# A helical minibinder against S-adenosylmethionine decarboxylase proenzyme 2

The starting design was a 67-residue minibinder that laid its first and third helices against a mostly helical face of S-adenosylmethionine decarboxylase proenzyme 2 from Bacillales. Nothing here was measured: the structures and binding effects were all computational predictions.

Target sequence: MEYSTFGKHIIVDLWGVDFSLLDDMHFLEYHLVTAADYSGAHVLNVSKKEFQPYGVTVLVLLSESHLSIHTYPEQNFAAIDCYTCGTTVEPQIAIDYIVNILKPERMHIKRLIRGIGEIVTAD

Starting binder: DYLDRWRAEVVAKFTGAQLAEYEKIKAEVAAEFKAKGLTSPADNRAMLRVAFNKFMDKYYAEKRNLQ

Predicted starting complex, target first:
Amino acid sequence: MEYSTFGKHIIVDLWGVDFSLLDDMHFLEYHLVTAADYSGAHVLNVSKKEFQPYGVTVLVLLSESHLSIHTYPEQNFAAIDCYTCGTTVEPQIAIDYIVNILKPERMHIKRLIRGIGEIVTAD
Amino acid sequence: DYLDRWRAEVVAKFTGAQLAEYEKIKAEVAAEFKAKGLTSPADNRAMLRVAFNKFMDKYYAEKRNLQ
């Protein structure tokens, strides 16, 4: 059965990322926008915020989805998520791009399916 | 469309050495497109995207090396 509410949600924790990358708002904005573009997504808007004393949030609004990052430079940590509806966007492409740019020492990923009456882990 | 405007807004903030280097890269990419006969409005938008990405990748690579 195909659900009109079907979606894929990739949640990623990155550890051991260089502080200077995680506290650079414009660097993160550029690379998240580029990642979304490479994934085949249609970018509608970008929001960004620099926090004190450190930390950055970038939110990329896509036609039927989003890509986001929240950073904790003091902990060398970033939280990323990509939620996509439909089948034409390849969210793993965006994640792979960002991982290559940030070069974390350790990564944890969960790939979820939602909108089908429950939320389940996908391979 | 949105990304074209977004790139233009970013470029509008370039100053000093940033602006000079961006303009140099843009001229080089524009010459490459012209040499290949890529002169349509769509080709021009592609040229601007290529130049922007080339500059930004170079800029951030240099910035990382200085930190």
């Amino acid at each position: 059965m195909e659900y009109s509410t079907f979606g894929k949600h990739i949640i990623v924790d990155l550890w051991g990322v260089d502080f200077s990358l995680l506290d650079d708002m414009h660097f993160l904005e550029y690379h998240l926008v580029t990642a979304a573009d490479y994934s085949g997504a249609h970018v509608l808007n970008v929001s960004k915020k620099e926090f004190q004393p450190y930390g950055v949030t970038v939110l990329v609004l896509l036609s039927e989805s989003h890509l986001s990052i929240h950073t904790y430079p003091e902990q060398n940590f970033a939280a990323i998520d990509c939620y996509t509806c439909g089948t034409t966007v390849e969210p793993q492409i965006a994640i792979d791009y960002i991982v290559n740019i940030l070069k974390p020492e350790r990564m944890h990923i969960k790939r979820l399916i939602r909108g089908i009456g429950e939320i389940v882990t996908a391979d | 469309d949105y990304l074209d405007r977004w790139r233009a807004e970013v470029v509008a903030k370039f100053t000093g050495a940033q602006l000079a280097e961006y303009e140099k890269i843009k001229a080089e990419v524009a010459a490459e497109f012209k040499a290949k006969g890529l002169t349509s409005p769509a080709d021009n938008r592609a040229m601007l995207r290529v130049a922007f990405n080339k500059f930004m990748d170079k800029y951030y690579a240099e910035k990382r090396n200085l930190q």

On binder helix 1, Y2 lay along target residues V43 to V46 and hydrogen-bonded to the V46 backbone, while L3, W6 and R7 met the target helix carrying E29, Y30, V33 and D37. Binder helix 3 gathered around target Y30, and its far end reached target L21, D24 and F27.

Each round made one swap in the binder and was compared with the running best.

## Along helix 3

Round 1 swapped F to Y at position 55, where the phenylalanine had no steady contact with the target. Predicted affinity came out far higher, and this variant became the running best. The tyrosine made no lasting contact either, so the contacts did not explain the gain. An effect on the binder's own fold was one possibility.

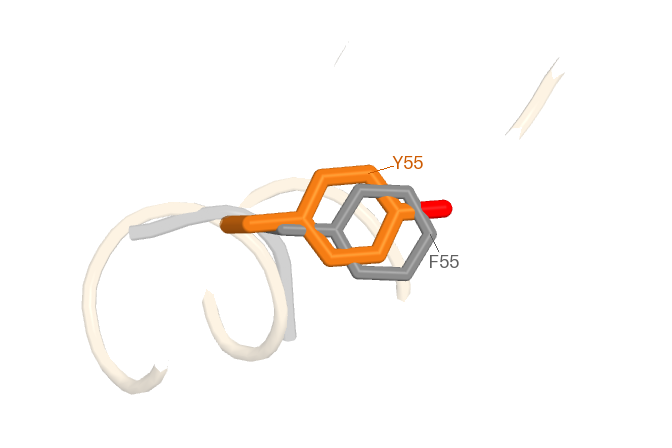
Close-up of F to Y at position 55, with the old side chain gray and the new one orange; target residues, blue in these close-ups, were too distant to draw. These views use one predicted model apiece and draw its polar contacts as dashes; a bond that most other predictions lack is treated as absent in the text.

With Y55 carried forward, round 2 tried N to F at position 53, whose backbone hydrogen-bonded to target Y30. The result was a much lower predicted affinity. The binder could no longer be placed reliably on the target, perhaps because a bulky ring did not fit where the small amide had been.

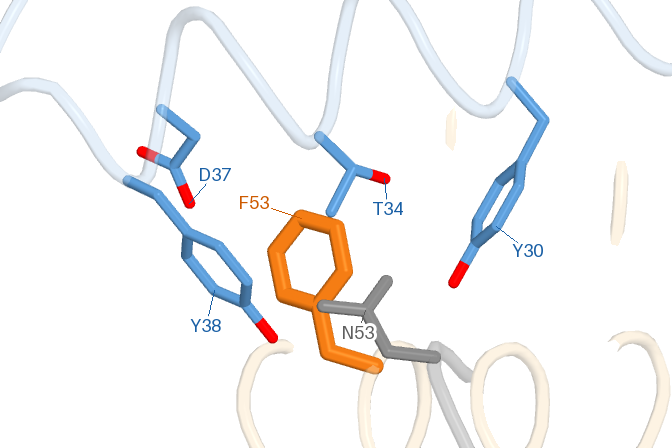
N to F at position 53, with target Y30, T34, D37 and Y38.

Binder M56 rested against target Y30, and round 3 swapped M to I at position 56. Predicted affinity fell sharply, and no trustworthy model of the complex emerged. Isoleucine, though also hydrophobic, branches next to the backbone and may have lacked the reach and flexibility to settle against the ring.

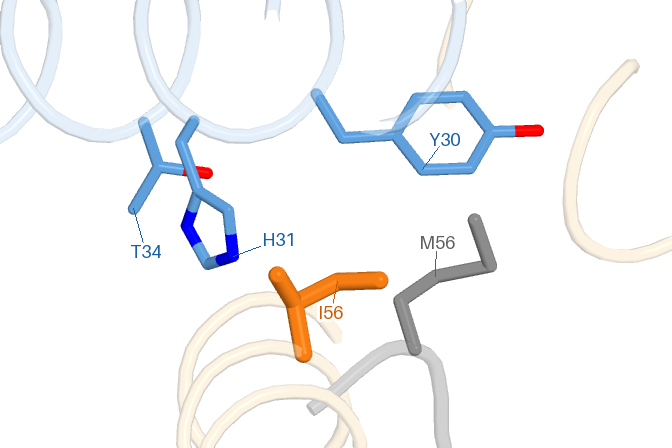
M to I at position 56, with target Y30, H31 and T34.

Round 4 swapped N to E at position 53, the site of the backbone hydrogen bond to target Y30. This variant had far lower predicted affinity and an uncertain binding mode. Glutamate kept the site polar, but its added length or negative charge may have been hard to accommodate.

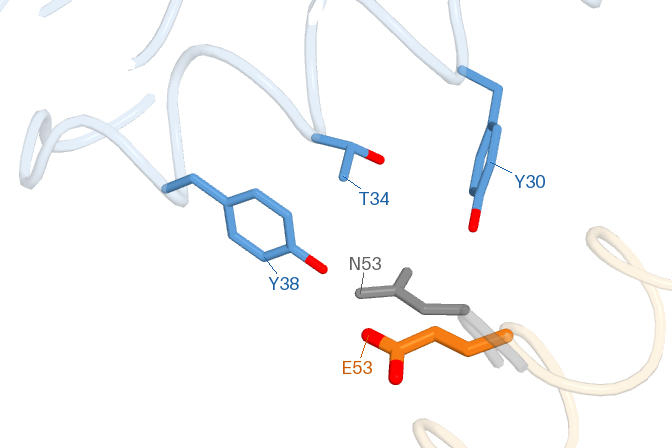
N to E at position 53, with target Y30, T34 and Y38.

Further along the helix, binder K63 formed a salt bridge with D24 in a target loop. Round 5 swapped K to R at position 63, and predicted affinity was lower. Arginine still made the salt bridge, so the contacts alone did not account for the loss. Its broad guanidinium group possibly fitted less well than lysine's compact amine.

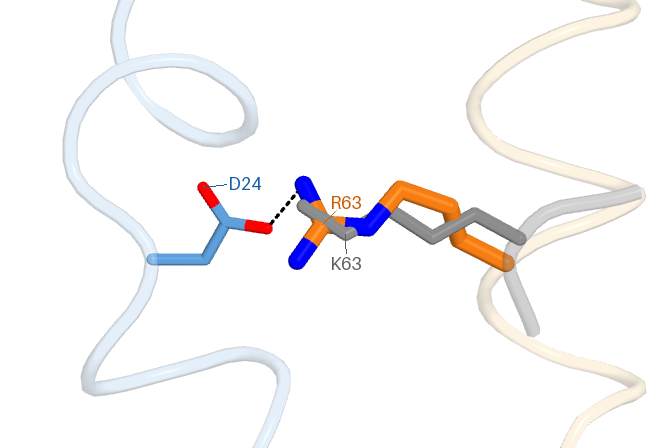
K to R at position 63, with target D24.

## Both helices against the target's Y30 helix

In round 6 the swap was W to R at position 6, on helix 1. The tryptophan had covered target E29, Y30 and V33 and hydrogen-bonded to E29. Predicted affinity dropped a long way, leaving no dependable pose. Arginine could in principle have paired with the glutamate, but was probably a poor substitute for an aromatic surface.

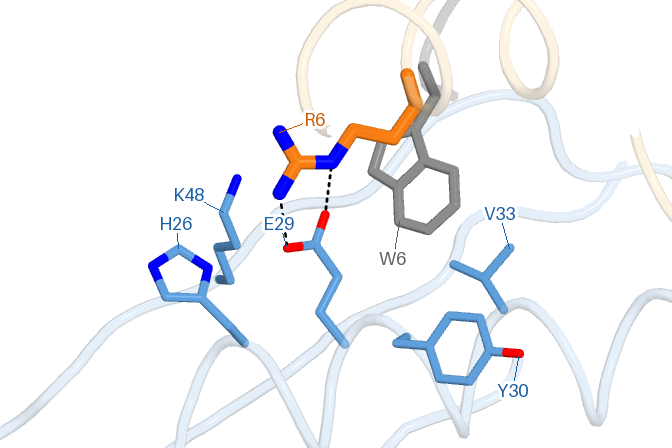
W to R at position 6, with target H26, E29, Y30, V33 and K48.

Round 7 returned to the asparagine whose backbone bonded to target Y30, with N to M at position 53. Predicted affinity was much lower, and the binder's placement was unresolved. Aromatic, acidic and flexible hydrophobic replacements had all lost, which a backbone bond did not explain. All were larger than asparagine, so limited room was a plausible common cause.

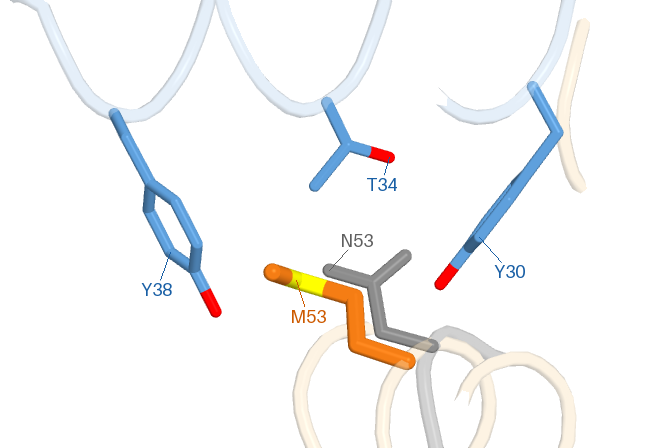
N to M at position 53, with target Y30, T34 and Y38.

On helix 1, L3 sat against target D37 and V43. Swapping L to Y at position 3 in round 8 gave a far lower predicted affinity. The model was too uncertain to read new contacts from, but the longer, rigid tyrosine may have crowded this spot.

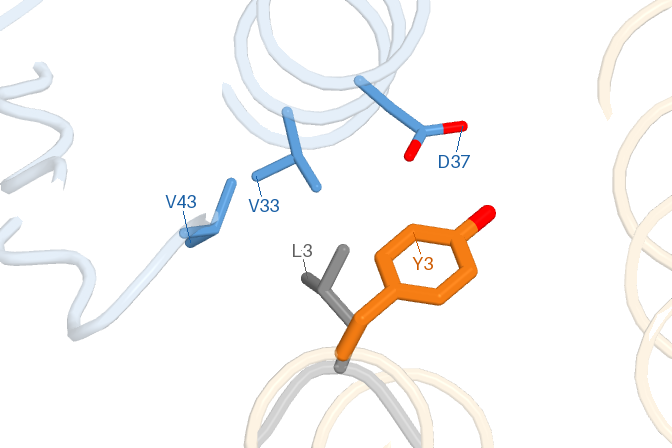
L to Y at position 3, with target V33, D37 and V43.

Round 9 tried W to Y at position 6, replacing the indole that lay over target E29, Y30 and V33. Predicted affinity was essentially unchanged, and the running best kept its tryptophan. Tyrosine still touched target E29 and V33 but lost the hydrogen bond and the Y30 contact. Taken with the arginine result, this suggested that aromatic packing mattered more here than the hydrogen bond.

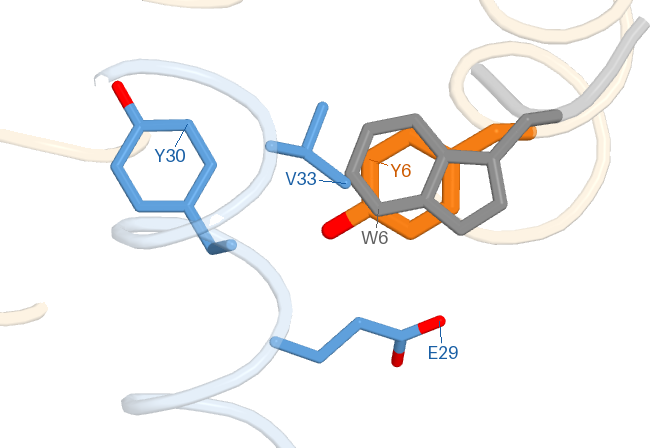
W to Y at position 6, with target E29, Y30 and V33.

## Helix 3 around target F27 and Y30

Binder Y60 nestled against target F27 and Y30 and hydrogen-bonded to the target backbone at H26 and F27. Round 10 swapped Y to R at position 60. A large fall in predicted affinity followed, with no convincing bound arrangement. Arginine probably could not reproduce the combination of a ring among aromatic neighbours and a well-placed hydroxyl.

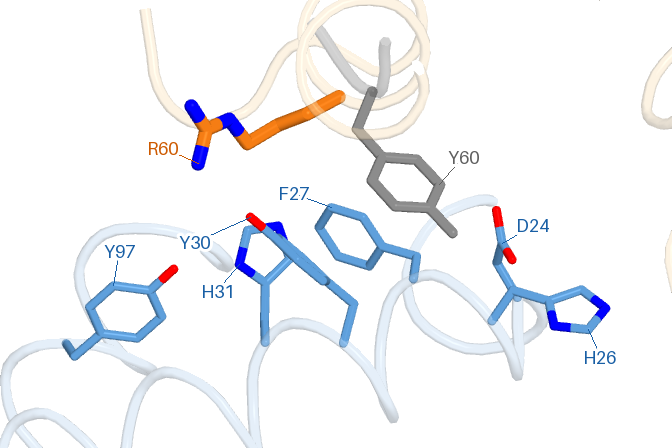
Y to R at position 60, with target D24, H26, F27, Y30, H31 and Y97.

Round 11 swapped M to V at position 56, where methionine leaned on target Y30. Predicted affinity was far lower, and the complex was poorly defined. Valine shares isoleucine's branching and is shorter still, which supported the idea that this site needed a long, unbranched chain. Both also favor helices less than methionine does.

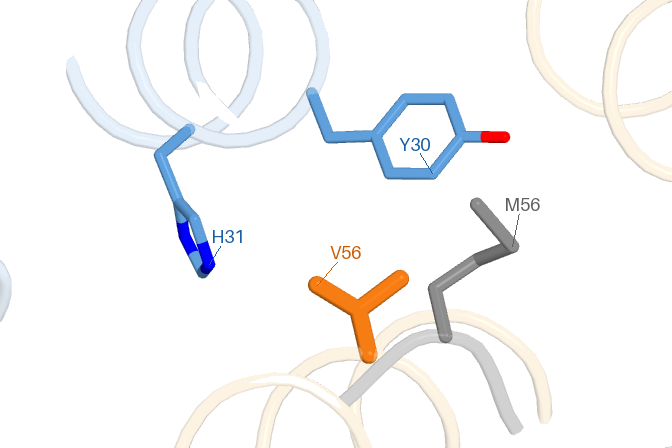
M to V at position 56, with target Y30 and H31.

Round 12 tested R to L at position 64, where the arginine only grazed target L21 and F27. The swap left predicted affinity much lower and the pose in doubt. Such light contacts did not explain so large a loss, though a purely hydrophobic group may have been unsuited to a site near target S20 and D24.

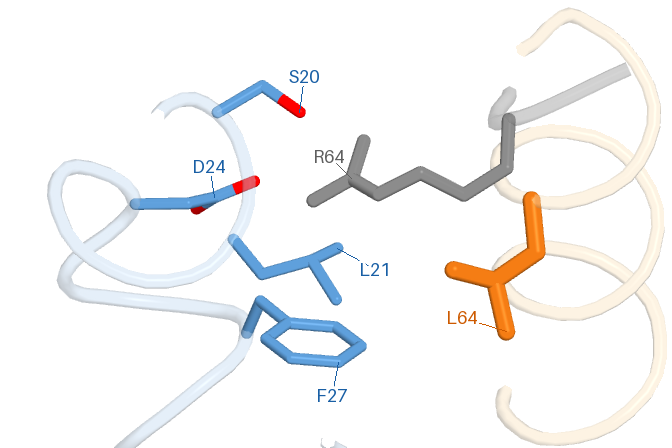
R to L at position 64, with target S20, L21, D24 and F27.

Binder F52 also lay against target Y30, and round 13 swapped F to W at position 52. Predicted affinity declined steeply, and no reliable interface could be modelled. Since the side chain stayed aromatic, the bulk or shape of the indole was the likely problem.

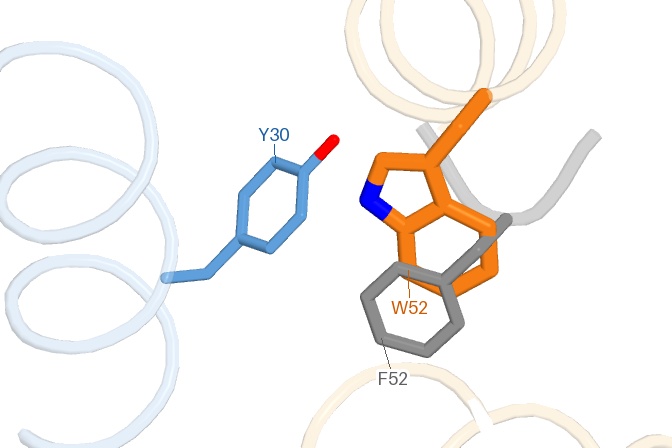
F to W at position 52, with target Y30.

In round 14, D to K at position 57 replaced an aspartate that hydrogen-bonded to target Y30. Far lower predicted affinity resulted, without a settled binding geometry. A carboxylate can accept a hydrogen bond from a tyrosine hydroxyl and a charged lysine cannot, so the swap probably removed that anchor while also reversing the charge.

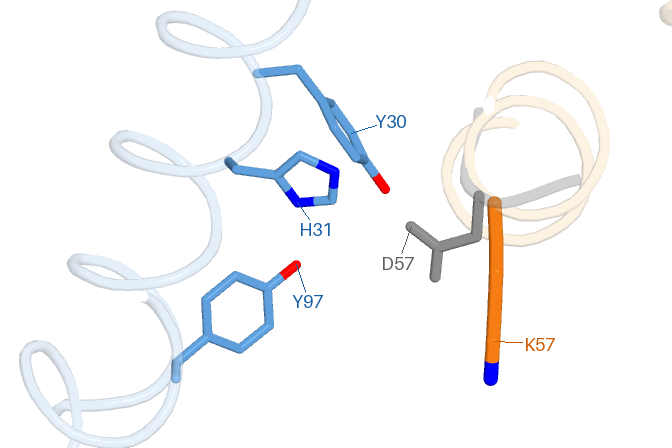
D to K at position 57, with target Y30, H31 and Y97.

## The margins of the interface

Round 15 swapped L to I at position 48, a helix 3 site with no persistent target contact. Predicted affinity was higher, so I48 joined Y55 in the running best. Isoleucine did not engage the target either, leaving the gain unexplained by contacts. It may have adjusted packing within the binder.

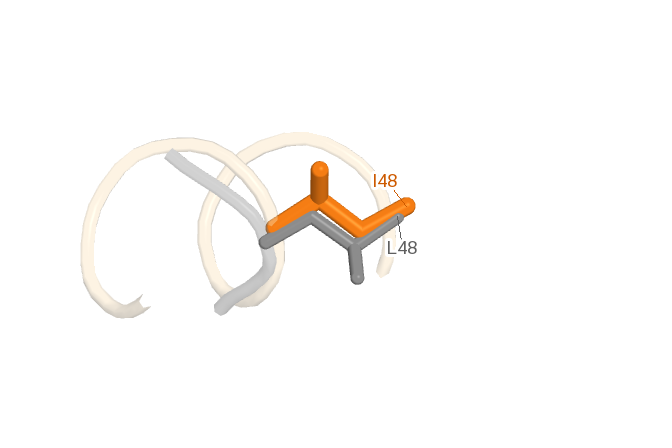
L to I at position 48, with no target residue close enough to draw.

In this running best, binder R64 rested on target L21. Round 16 swapped R to H at position 64. Predicted affinity was much higher, and H64 was carried forward. The histidine fitted against target S20, L21, D24 and F27 and hydrogen-bonded to D24. Elsewhere, binder Y60 gained contact with target H26, and binder L66 with target F27. A compact polar ring seemed to suit this mixed patch, packing more fully than arginine and offering a hydrogen bond that leucine could not.

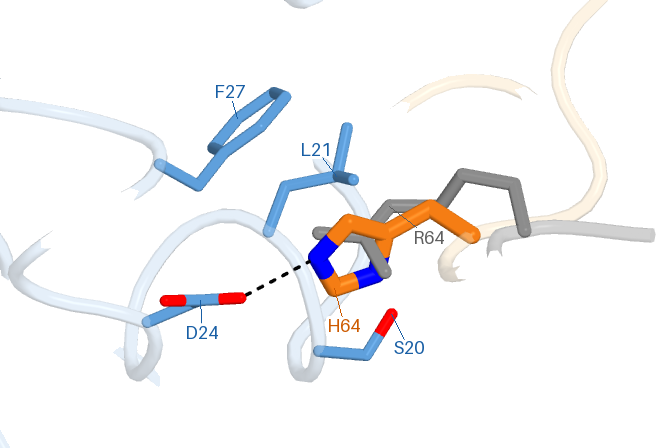
R to H at position 64, with target S20, L21, D24 and F27.

On helix 1, R7 formed a salt bridge with target D37. With R to A at position 7 in round 17, predicted affinity was lower, so the arginine stayed. Alanine made no steady contact with the target, and the missing charge pair was the likely cost.

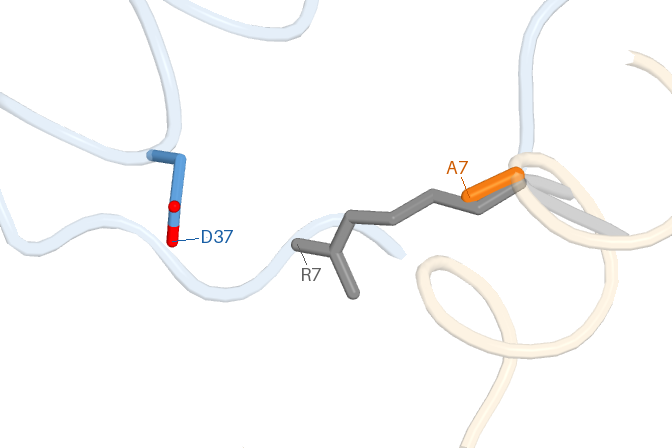
R to A at position 7, with target D37.

## The whole interface

The overall best design came from round 16 and combined L to I at position 48, F to Y at position 55 and R to H at position 64. Its predicted affinity was far higher than the starting design's, and its interface was modelled with confidence.

Final binder: DYLDRWRAEVVAKFTGAQLAEYEKIKAEVAAEFKAKGLTSPADNRAMIRVAFNKYMDKYYAEKHNLQ

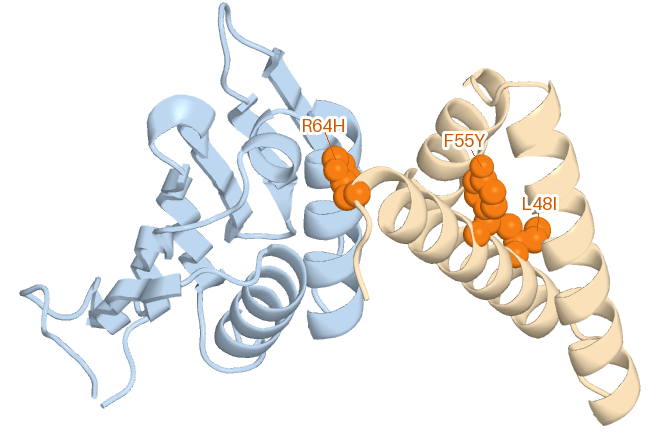
The whole final complex, with the target pale blue, the binder pale orange and the side chains that differed from the start as orange spheres.

The predictions favored a closely fitted cradle around target Y30: on the binder, a modest aromatic ring at F52, a small polar residue at N53, an unbranched hydrophobic chain at M56, a hydrogen-bond acceptor at D57 and a ring with a hydroxyl at Y60. Near target D24, they preferred lysine at binder position 63 and histidine's polar ring at 64. Binder I48 and Y55 were favored despite making no steady target contact.

On helix 1, the predictions favored leucine over tyrosine at position 3, either tryptophan or tyrosine at 6, and arginine at 7 to pair with target D37. Binder Y2 on the target strand and binder R49, which also paired with D37 in the final model, belonged to the interface but were never varied.

The swaps to avoid, by these predictions, were added bulk at binder positions 3, 52 and 53, branching next to the backbone at 56, charge reversal at 57, arginine in place of the rings at 6 and 60, and a purely hydrophobic leucine at 64.